# Fitting a helical minibinder to a phosphate-binding protein

An arginine projects from one helix of the target, and the starting binder surrounds it with acidic side chains, valines and a loop backbone. The target is the substrate-binding protein of an ABC-type phosphate transport system from Pseudoteredinibacter, possibly just one domain of it. The binder has 63 residues, with two helices joined by a loop.

Target: MQKISTKVDPDFPGGFQRWLRLSATSFFLALLCIVSHAASSDHGIAVIANQQVDAASLSPTRLKSIFGMRTTTWKNGQPIRVFVLKDNNPLHVRFTKDVLQTYPYNLRRIWERRVYSGTGLAPTVVNSEGEMLKLIAETDNAIGYIQHHNIDQNVKVLEIR

Starting binder: MNVTLSDLTIFANMLALGEEVFRDDDERGGAAAVSEEEKEQYYREAYEQFMRDLEEKARQQQQ

Backbone model:
């Protein structure tokens, strides 16, 4: 009967590398737990919708899903019309980072994936806050954003809670 | 270099968004499947943007 020698394997780098990965994974998972709805700041930015839209408020999670083109219909089943400024517009950069909690490049990649995979449409790009106001006011089911001090009476402001 | 909760929140949400979309497209398979190179580029760009924001904040705090 042969005994199998038990010795410490000096080539056990798999165990060490797994320990490093598990530690990084635990740190990353802890970061995700901390990310729960950190106090939202409006940063002087308002989310606006067509007056016809039957909503007074949106959760931050719902808002991110809408602008990520993952939620495509209002409660009544009507298609959501999402309007955005250009990627390099300073208001768009602030909205994307501070409100949607992502980056303009990565958000556009997500839109492109949804178009490519056939699961969604890209948002409509507008050239200015003035055009945003006009199109939101004229388009049923529309949603967009604007600087808070530029809101007018022709659009509805959605509260983010 | 000081990492704020807001910086971590943006980075973590961007990662979660990518994972969700890539998982959905991979489950569809075929032409919709996401290459490993595309996933790597997505995460690399996110990391680079995160690091650029931290560097900018550090520069502003030295004034």
């Amino acid at each position: 009967m042969q005994k199998i020698s038990t010795k410490v394997d000096p080539d056990f780098p798999g165990g060490f590398q797994r320990w490093l990965r598990l530690s990084a994974t635990s740190f990353f998972l802890a970061l995700l737990c901390i990310v729960s709805h950190a106090a939202s700041s409006d940063h002087g930015i308002a989310v606006i919708a067509n007056q016809q839209v039957d909503a007074a408020s949106l959760s931050p999670t719902r808002l991110k899903s809408i602008f990520g083109m993952r939620t495509t219909t209002w409660k009544n089943g009507q298609p959501i019309r999402v309007f955005v400024l250009k990627d390099n517009n300073p208001l768009h950069v602030r909205f994307t980072k501070d409100v949607l909690q992502t980056y303009p490049y990565n958000l556009r990649r997500i839109w492109e994936r949804r178009v490519y995979s056939g699961t969604g449409l890209a948002p409509t790009v507008v050239n200015s806050e003035g055009e945003m106001l006009k199109l939101i006011a004229e388009t049923d089911n529309a949603i967009g954003y604007i600087q808070h001090h530029n809101i007018d009476q022709n659009v509805k402001v959605l509260e983010i809670r | 270099m000081n990492v704020t909760l807001s910086d971590l929140t943006i980075f973590a949400n961007m990662l979660a968004l990518g994972e969700e979309v890539f998982r959905d497209d991979d489950e569809r398979g075929g032409a919709a499947a996401v290459s490993e190179e595309e996933k790597e580029q997505y995460y690399r760009e996110a990391y680079e943007q995160f690091m650029r924001d931290l560097e900018e904040k550090a520069r502003q705090q030295q004034q």

That arginine is the target's R113, met by binder V21, D25, A32, V34 and E38. Nearby, target I110 offers a nonpolar surface to binder L17, V21 and Y42. Farther along, binder I10, N13 and M14 lie against the target loop running from Q101 to Y103.

All structures here are computed, and each outcome is inferred from them rather than measured. Every round makes replacements in the parent, the best design so far, and is compared with it.

## Round 1: L15M/Y42W

With L15M/Y42W, the binder is predicted to bind the target less avidly. L15, in the first helix, has no lasting target contact. Y42, in the second, rests against target N106, R109 and I110 and has a backbone hydrogen bond with N106. Tryptophan may fit there less well, but the variant has no dependable placement, and the two effects cannot be separated.

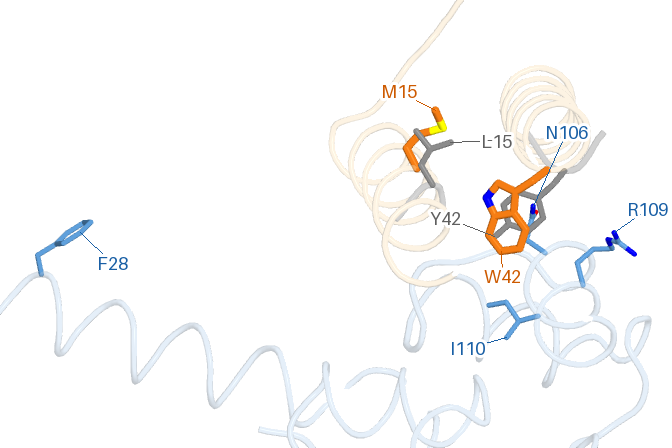
L15M/Y42W near target N106, R109 and I110, with old side chains gray, new ones orange and target residues blue. In every panel, a dashed line is a polar contact in that particular model; the text goes by what most predictions agree on, which may be fewer bonds.

## Round 2: A46V

The A46V variant's predicted grip is far looser than before. A46, in the second helix, only grazes target Y103 and N106. Valine branches close to the backbone and suits helices less than alanine does, so crowding or helix strain is plausible. The modelled complex is too uncertain to say which.

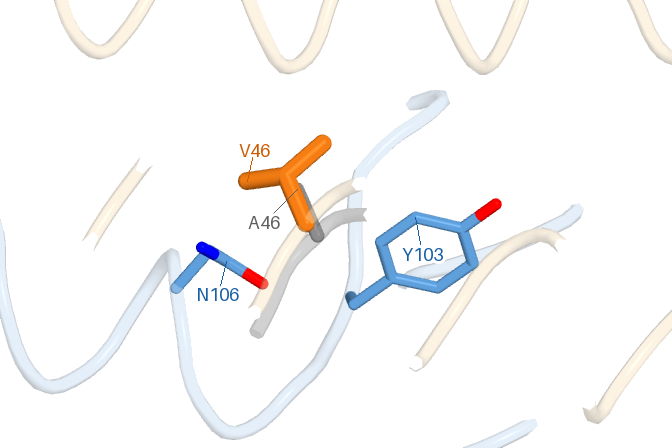
A46V beside target Y103 and N106, with the variant laid onto the parent's pose.

## Round 3: D25M/Y42R

D25M/Y42R is predicted to strongly disfavor complex formation. D25, in the first helix, forms a salt bridge with target R113 and a hydrogen bond with S117, and methionine has no carboxylate to offer either. Arginine at 42 trades an aromatic ring for a positive charge near target R109. Either could contribute, and no clear binding mode emerges.

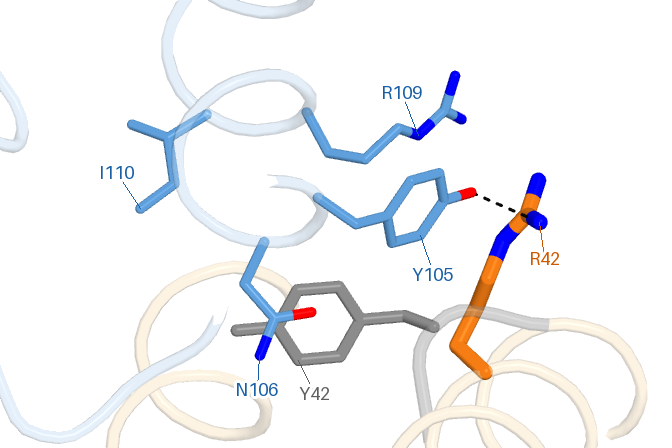
Y42R with target Y105, N106, R109 and I110.

## Round 4: R28E

With R28E, the modelled binder may well bind less avidly. R28, late in the first helix, leans on target T119. An acid might seem suited to this arginine-rich site, but glutamate is shorter and joins an already acidic stretch of the binder. That explanation stays tentative because the variant's position is unresolved.

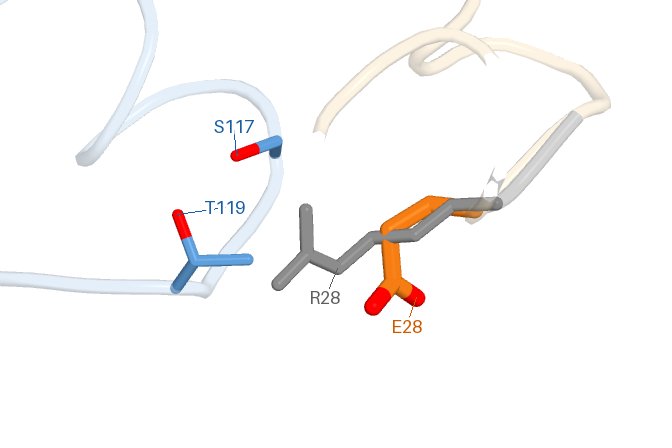
R28E near target S117 and T119.

## Round 5: A32L/E38M

The A32L/E38M variant's computed grip is much looser. A32, in the loop, hydrogen-bonds through its backbone to target R113, while E38, in the second helix, forms salt bridges with R109 and R113. The pair adds bulk to the loop and removes a complementary charge. Without a reliable complex, neither replacement can be singled out.

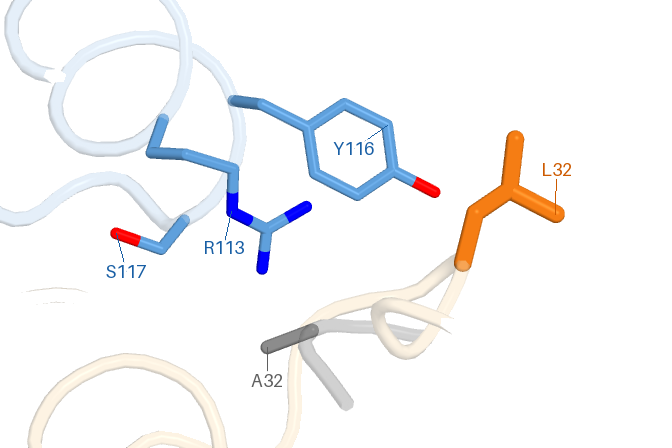
A32L by target R113, Y116 and S117, with the variant laid onto the parent's pose.

## Round 6: N13D/A32I

N13D/A32I likely disfavors complex formation in the prediction. N13, in the first helix, touches and hydrogen-bonds to target Q101. Aspartate keeps its shape but adds charge and cannot donate a side-chain hydrogen bond, while isoleucine puts a branched group in the loop. The new contacts are uncertain, as is each replacement's share.

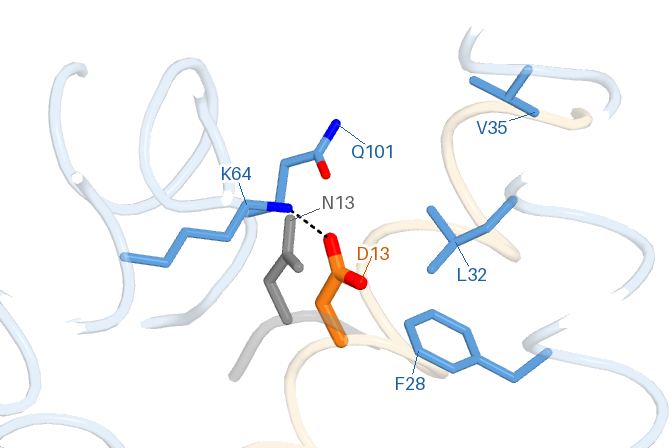
N13D with target F28, L32, V35, K64 and Q101.

## Round 7: A32Q/D53R

With A32Q/D53R, the binder is expected to bind less avidly. D53, in the second helix, pairs with target K97, so arginine would turn an attraction into a repulsion. Glutamine also enlarges the loop residue beside target R113. The charge reversal is a reasonable suspect, but it is not tested alone and the variant docks ambiguously.

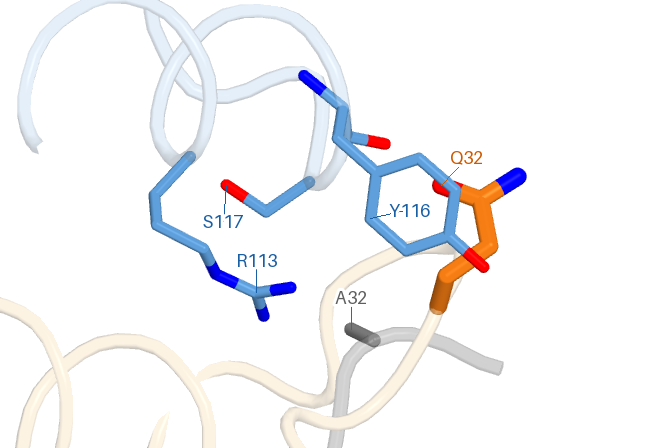
A32Q near target R113, Y116 and S117, with the variant laid onto the parent's pose.

## Round 8: A33Y

The A33Y variant's predicted hold is far weaker. A33, in the loop, makes only glancing contact with target R113, and the tyrosine variant finds no settled position. A large ring may change how the loop sits, although the contacts do not explain so large a loss.

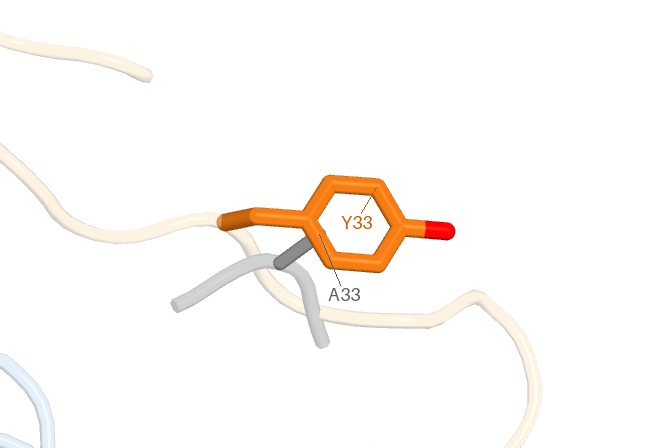
A33Y, with no target residue close enough to be drawn.

## Round 9: L17Q/F22L

L17Q/F22L is computed to disfavor complex formation by a wide margin. Both sit in the first helix. L17 lies against target R70 and I110, where glutamine would bring a polar amide to a nonpolar contact. F22 has no consistent target contact but could support the binder's own fold. The uncertain complex leaves both explanations open.

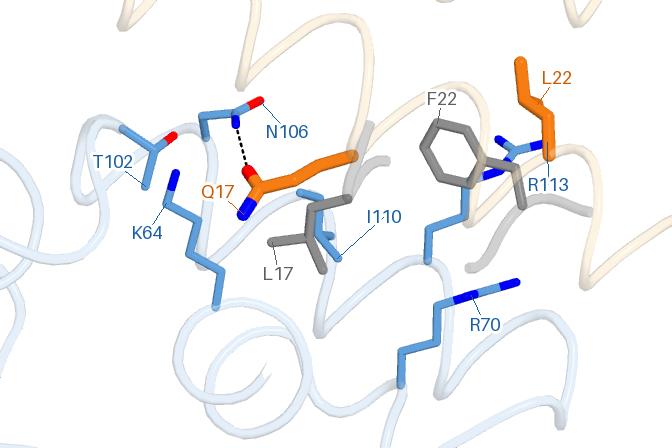
L17Q/F22L with target K64, R70, T102, N106, I110 and R113.

## Round 10: A32W

With A32W, predicted binding is less avid. The loop keeps its backbone hydrogen bond to target R113, and tryptophan adds contact with S117. Binder A16 also meets target F28. These gains do not explain the decline, but a larger side chain may carry a cost in loop conformation.

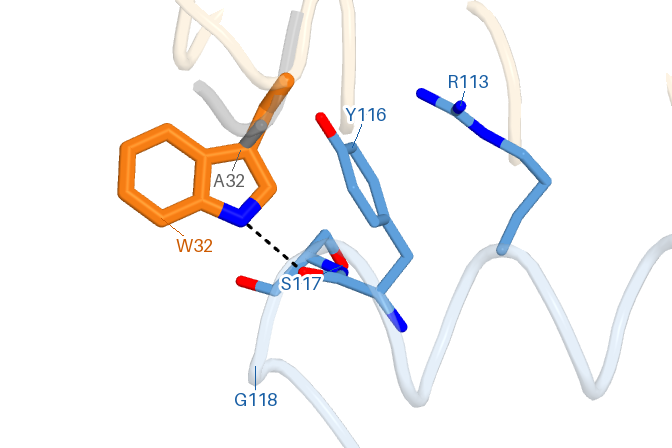
A32W among target R113, Y116, S117 and G118.

## Round 11: V34Q

The V34Q variant's modelled grip is looser than the parent's. V34, in the loop, sits against target R113, whose long side chain offers nonpolar surface as well as charge. Flexible, polar glutamine may cover it less well, though the variant cannot be placed with confidence.

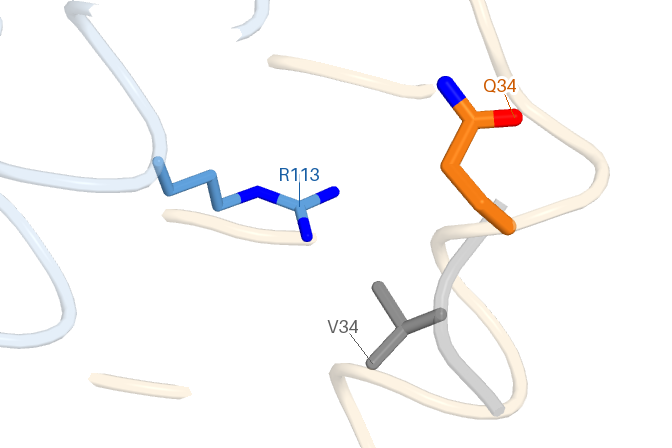
V34Q beside target R113.

## Round 12: I10F

I10F is predicted to strongly favor complex formation, and this variant becomes the parent. In the first helix, phenylalanine touches the same target residues as isoleucine did: K97, Q101, T102 and Y103. Binder M14 loses its contact with target N106. Since position 10 gains no new partner, the benefit presumably comes from fit, with a broad ring covering this patch more fully.

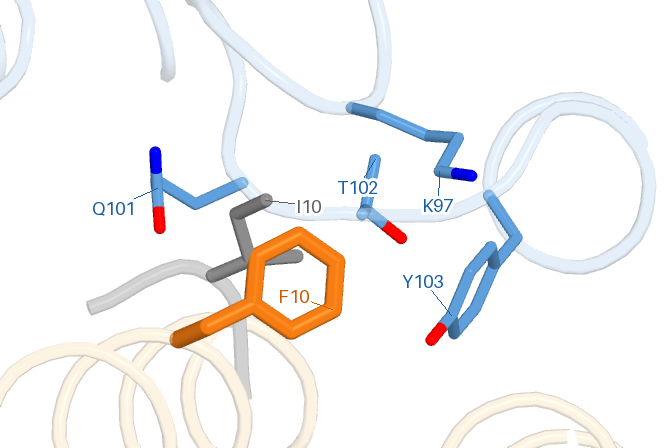
I10F against target K97, Q101, T102 and Y103.

## Round 13: M14Q

With M14Q, the binder is predicted to bind far less avidly. M14, a helical turn beyond F10, rests on target T102 and Y103. Glutamine keeps these contacts, reaches and hydrogen-bonds to N106, and gains a backbone-to-backbone bond with Q101. Binder A33 adds a backbone bond to target R113. The extra bonds may fail to repay the cost of taking an amide out of water and losing methionine's nonpolar surface.

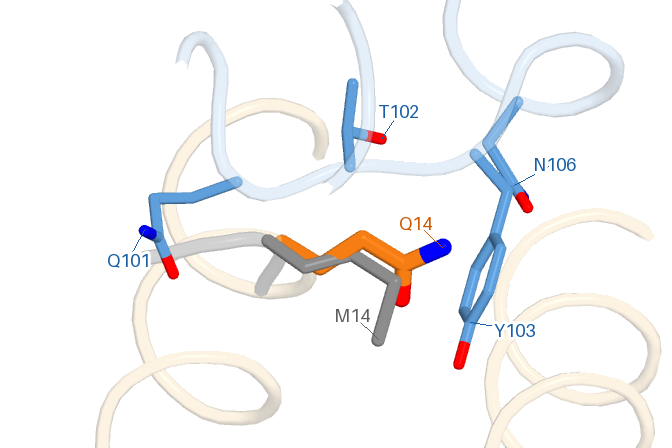
M14Q with target Q101, T102, Y103 and N106.

## Round 14: Y42W

The Y42W variant's computed grip is looser than before. Tryptophan preserves tyrosine's contacts with target N106, R109 and I110, including the backbone hydrogen bond. Elsewhere, binder D25 loses its hydrogen bond to target S117. The larger ring finds no new partner and may nudge the binder out of position, but the contacts give little explanation.

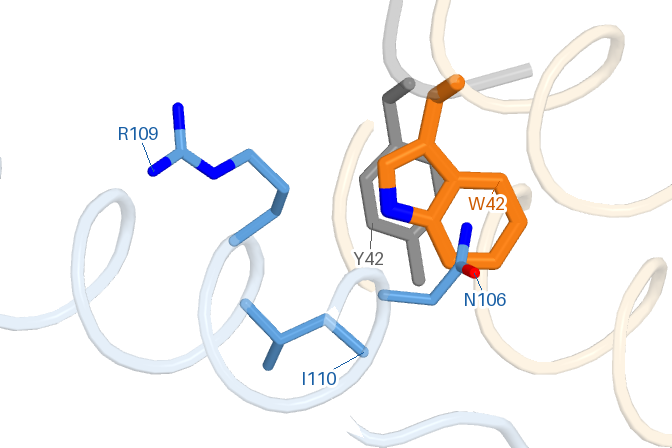
Y42W against target N106, R109 and I110.

## Round 15: L17F

L17F likely disfavors the modelled complex. In this parent, L17 touches target T102 and I110. Phenylalanine keeps I110, leaves T102 and reaches K64, G68 and L107, while binder M14 gains a backbone bond with target Q101. However, the salt bridge from binder E20 to target R70 disappears, as does the bond from D25 to target S117. Accommodating the ring may shift the first helix at the expense of these polar contacts.

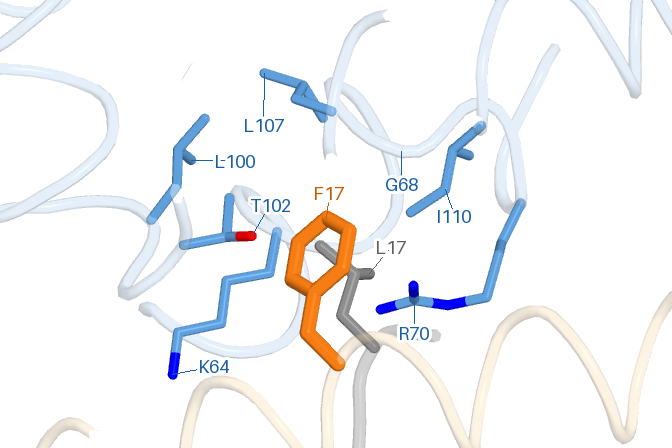
L17F among target K64, G68, R70, L100, T102, L107 and I110.

## Round 16: L17F/V21F

With L17F/V21F, the binder is predicted to bind more avidly, and both replacements pass into the new parent. F17 reaches target K64, G68 and L107 while keeping T102 and I110. F21, one turn along, covers target I110, R113 and R114, as valine did.

The salt bridge from binder E20 to target R70 survives this time. Binder D24 now touches R70, R28 hydrogen-bonds to its backbone, and M14 makes a backbone bond with target Q101. The losses are M14's contact with T102, D25's bond to S117 and E38's salt bridge with R113.

Adding V21F thus turns the predicted loss from L17F into a gain, perhaps because the two rings seat the helix more evenly. V21F is not tried alone, so whether it needs F17 is unknown.

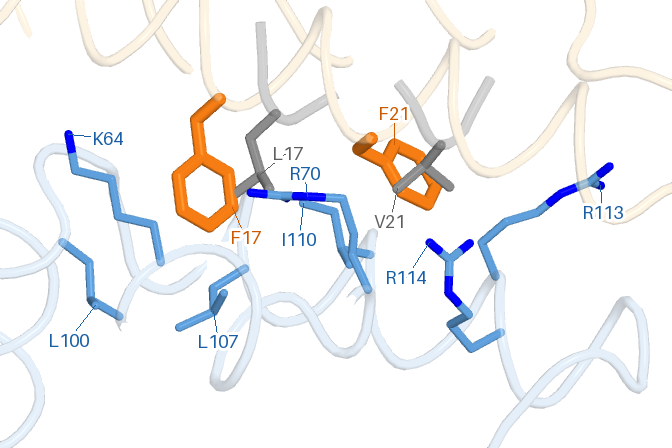
L17F/V21F with target K64, R70, L100, L107, I110, R113 and R114.

## Round 17: A32L

The A32L variant's predicted grip is looser. Leucine retains the loop's backbone bond to target R113 and adds contact with Y116 and S117. The first helix also changes partners: F21 leaves target R113 for G68 and R70, D24 loses R70, and M14 trades its Q101 backbone bond for contact with T102. Bulk in the loop may unsettle the rest of the interface, which would fit the decline of every variant with a larger residue at 32.

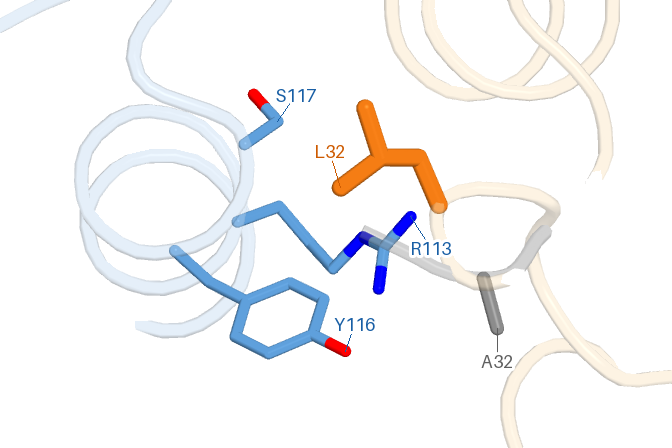
A32L by target R113, Y116 and S117, with the old binder laid onto the new pose.

## Round 18: Y42W

Y42W is predicted to disfavor complex formation in this parent too. Tryptophan keeps target N106 and I110 and adds a hydrogen bond to the N106 backbone, but loses R109. Around target R113, binder A33 gains a backbone bond and E38 regains its salt bridge, while D25 loses its close packing. The contact changes are mixed, and tyrosine seems simply to fit this surface better.

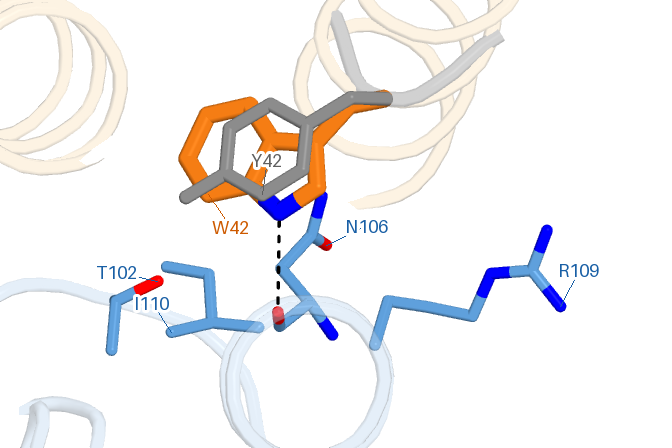
Y42W with target T102, N106, R109 and I110, with the old binder laid onto the new pose.

## What the target wants

The best design is the round 16 variant, I10F/L17F/V21F. It is predicted to bind far more strongly than the starting binder, with a confidently modelled interface.

Final binder: MNVTLSDLTFFANMLAFGEEFFRDDDERGGAAAVSEEEKEQYYREAYEQFMRDLEEKARQQQQ

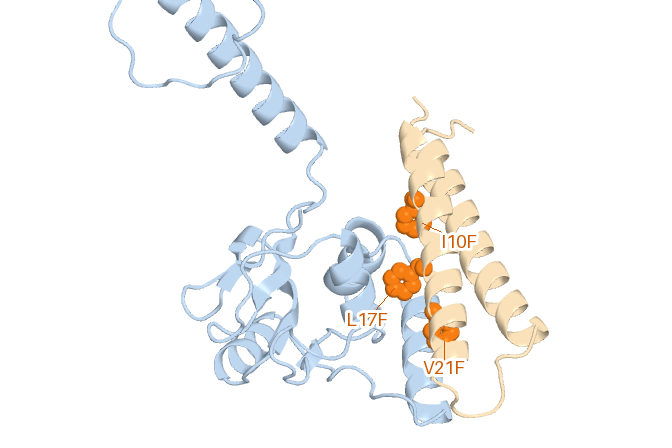
The final complex, with the target pale blue, the binder pale orange and side chains that differ from the start as orange spheres.

The predictions favor a nonpolar, largely aromatic face on the binder's first helix. F10 covers the target's K97 and Q101 to Y103, with methionine preferred over glutamine at neighboring position 14. F17 and F21 together span the surface from G68 and L107 across I110 to R114. On the second helix, tyrosine is preferred over tryptophan at 42, against target N106, R109 and I110, and alanine over valine at 46.

Around these contacts, the modelled interface pairs binder acids with target bases: E20 with R70, D24 with R114, D25 with R113 and R114, E38 with R109, and D53 with K97. Keeping them is the cautious choice, though none is replaced alone. Arginine at 28, which reaches the backbone of target R70, fares better than glutamate.

In the loop beside target R113, the predictions favor alanine at 32 and 33 and valine at 34. They argue against enlarging this loop's side chains, putting polar groups on the nonpolar face, or using F17 with valine still at 21.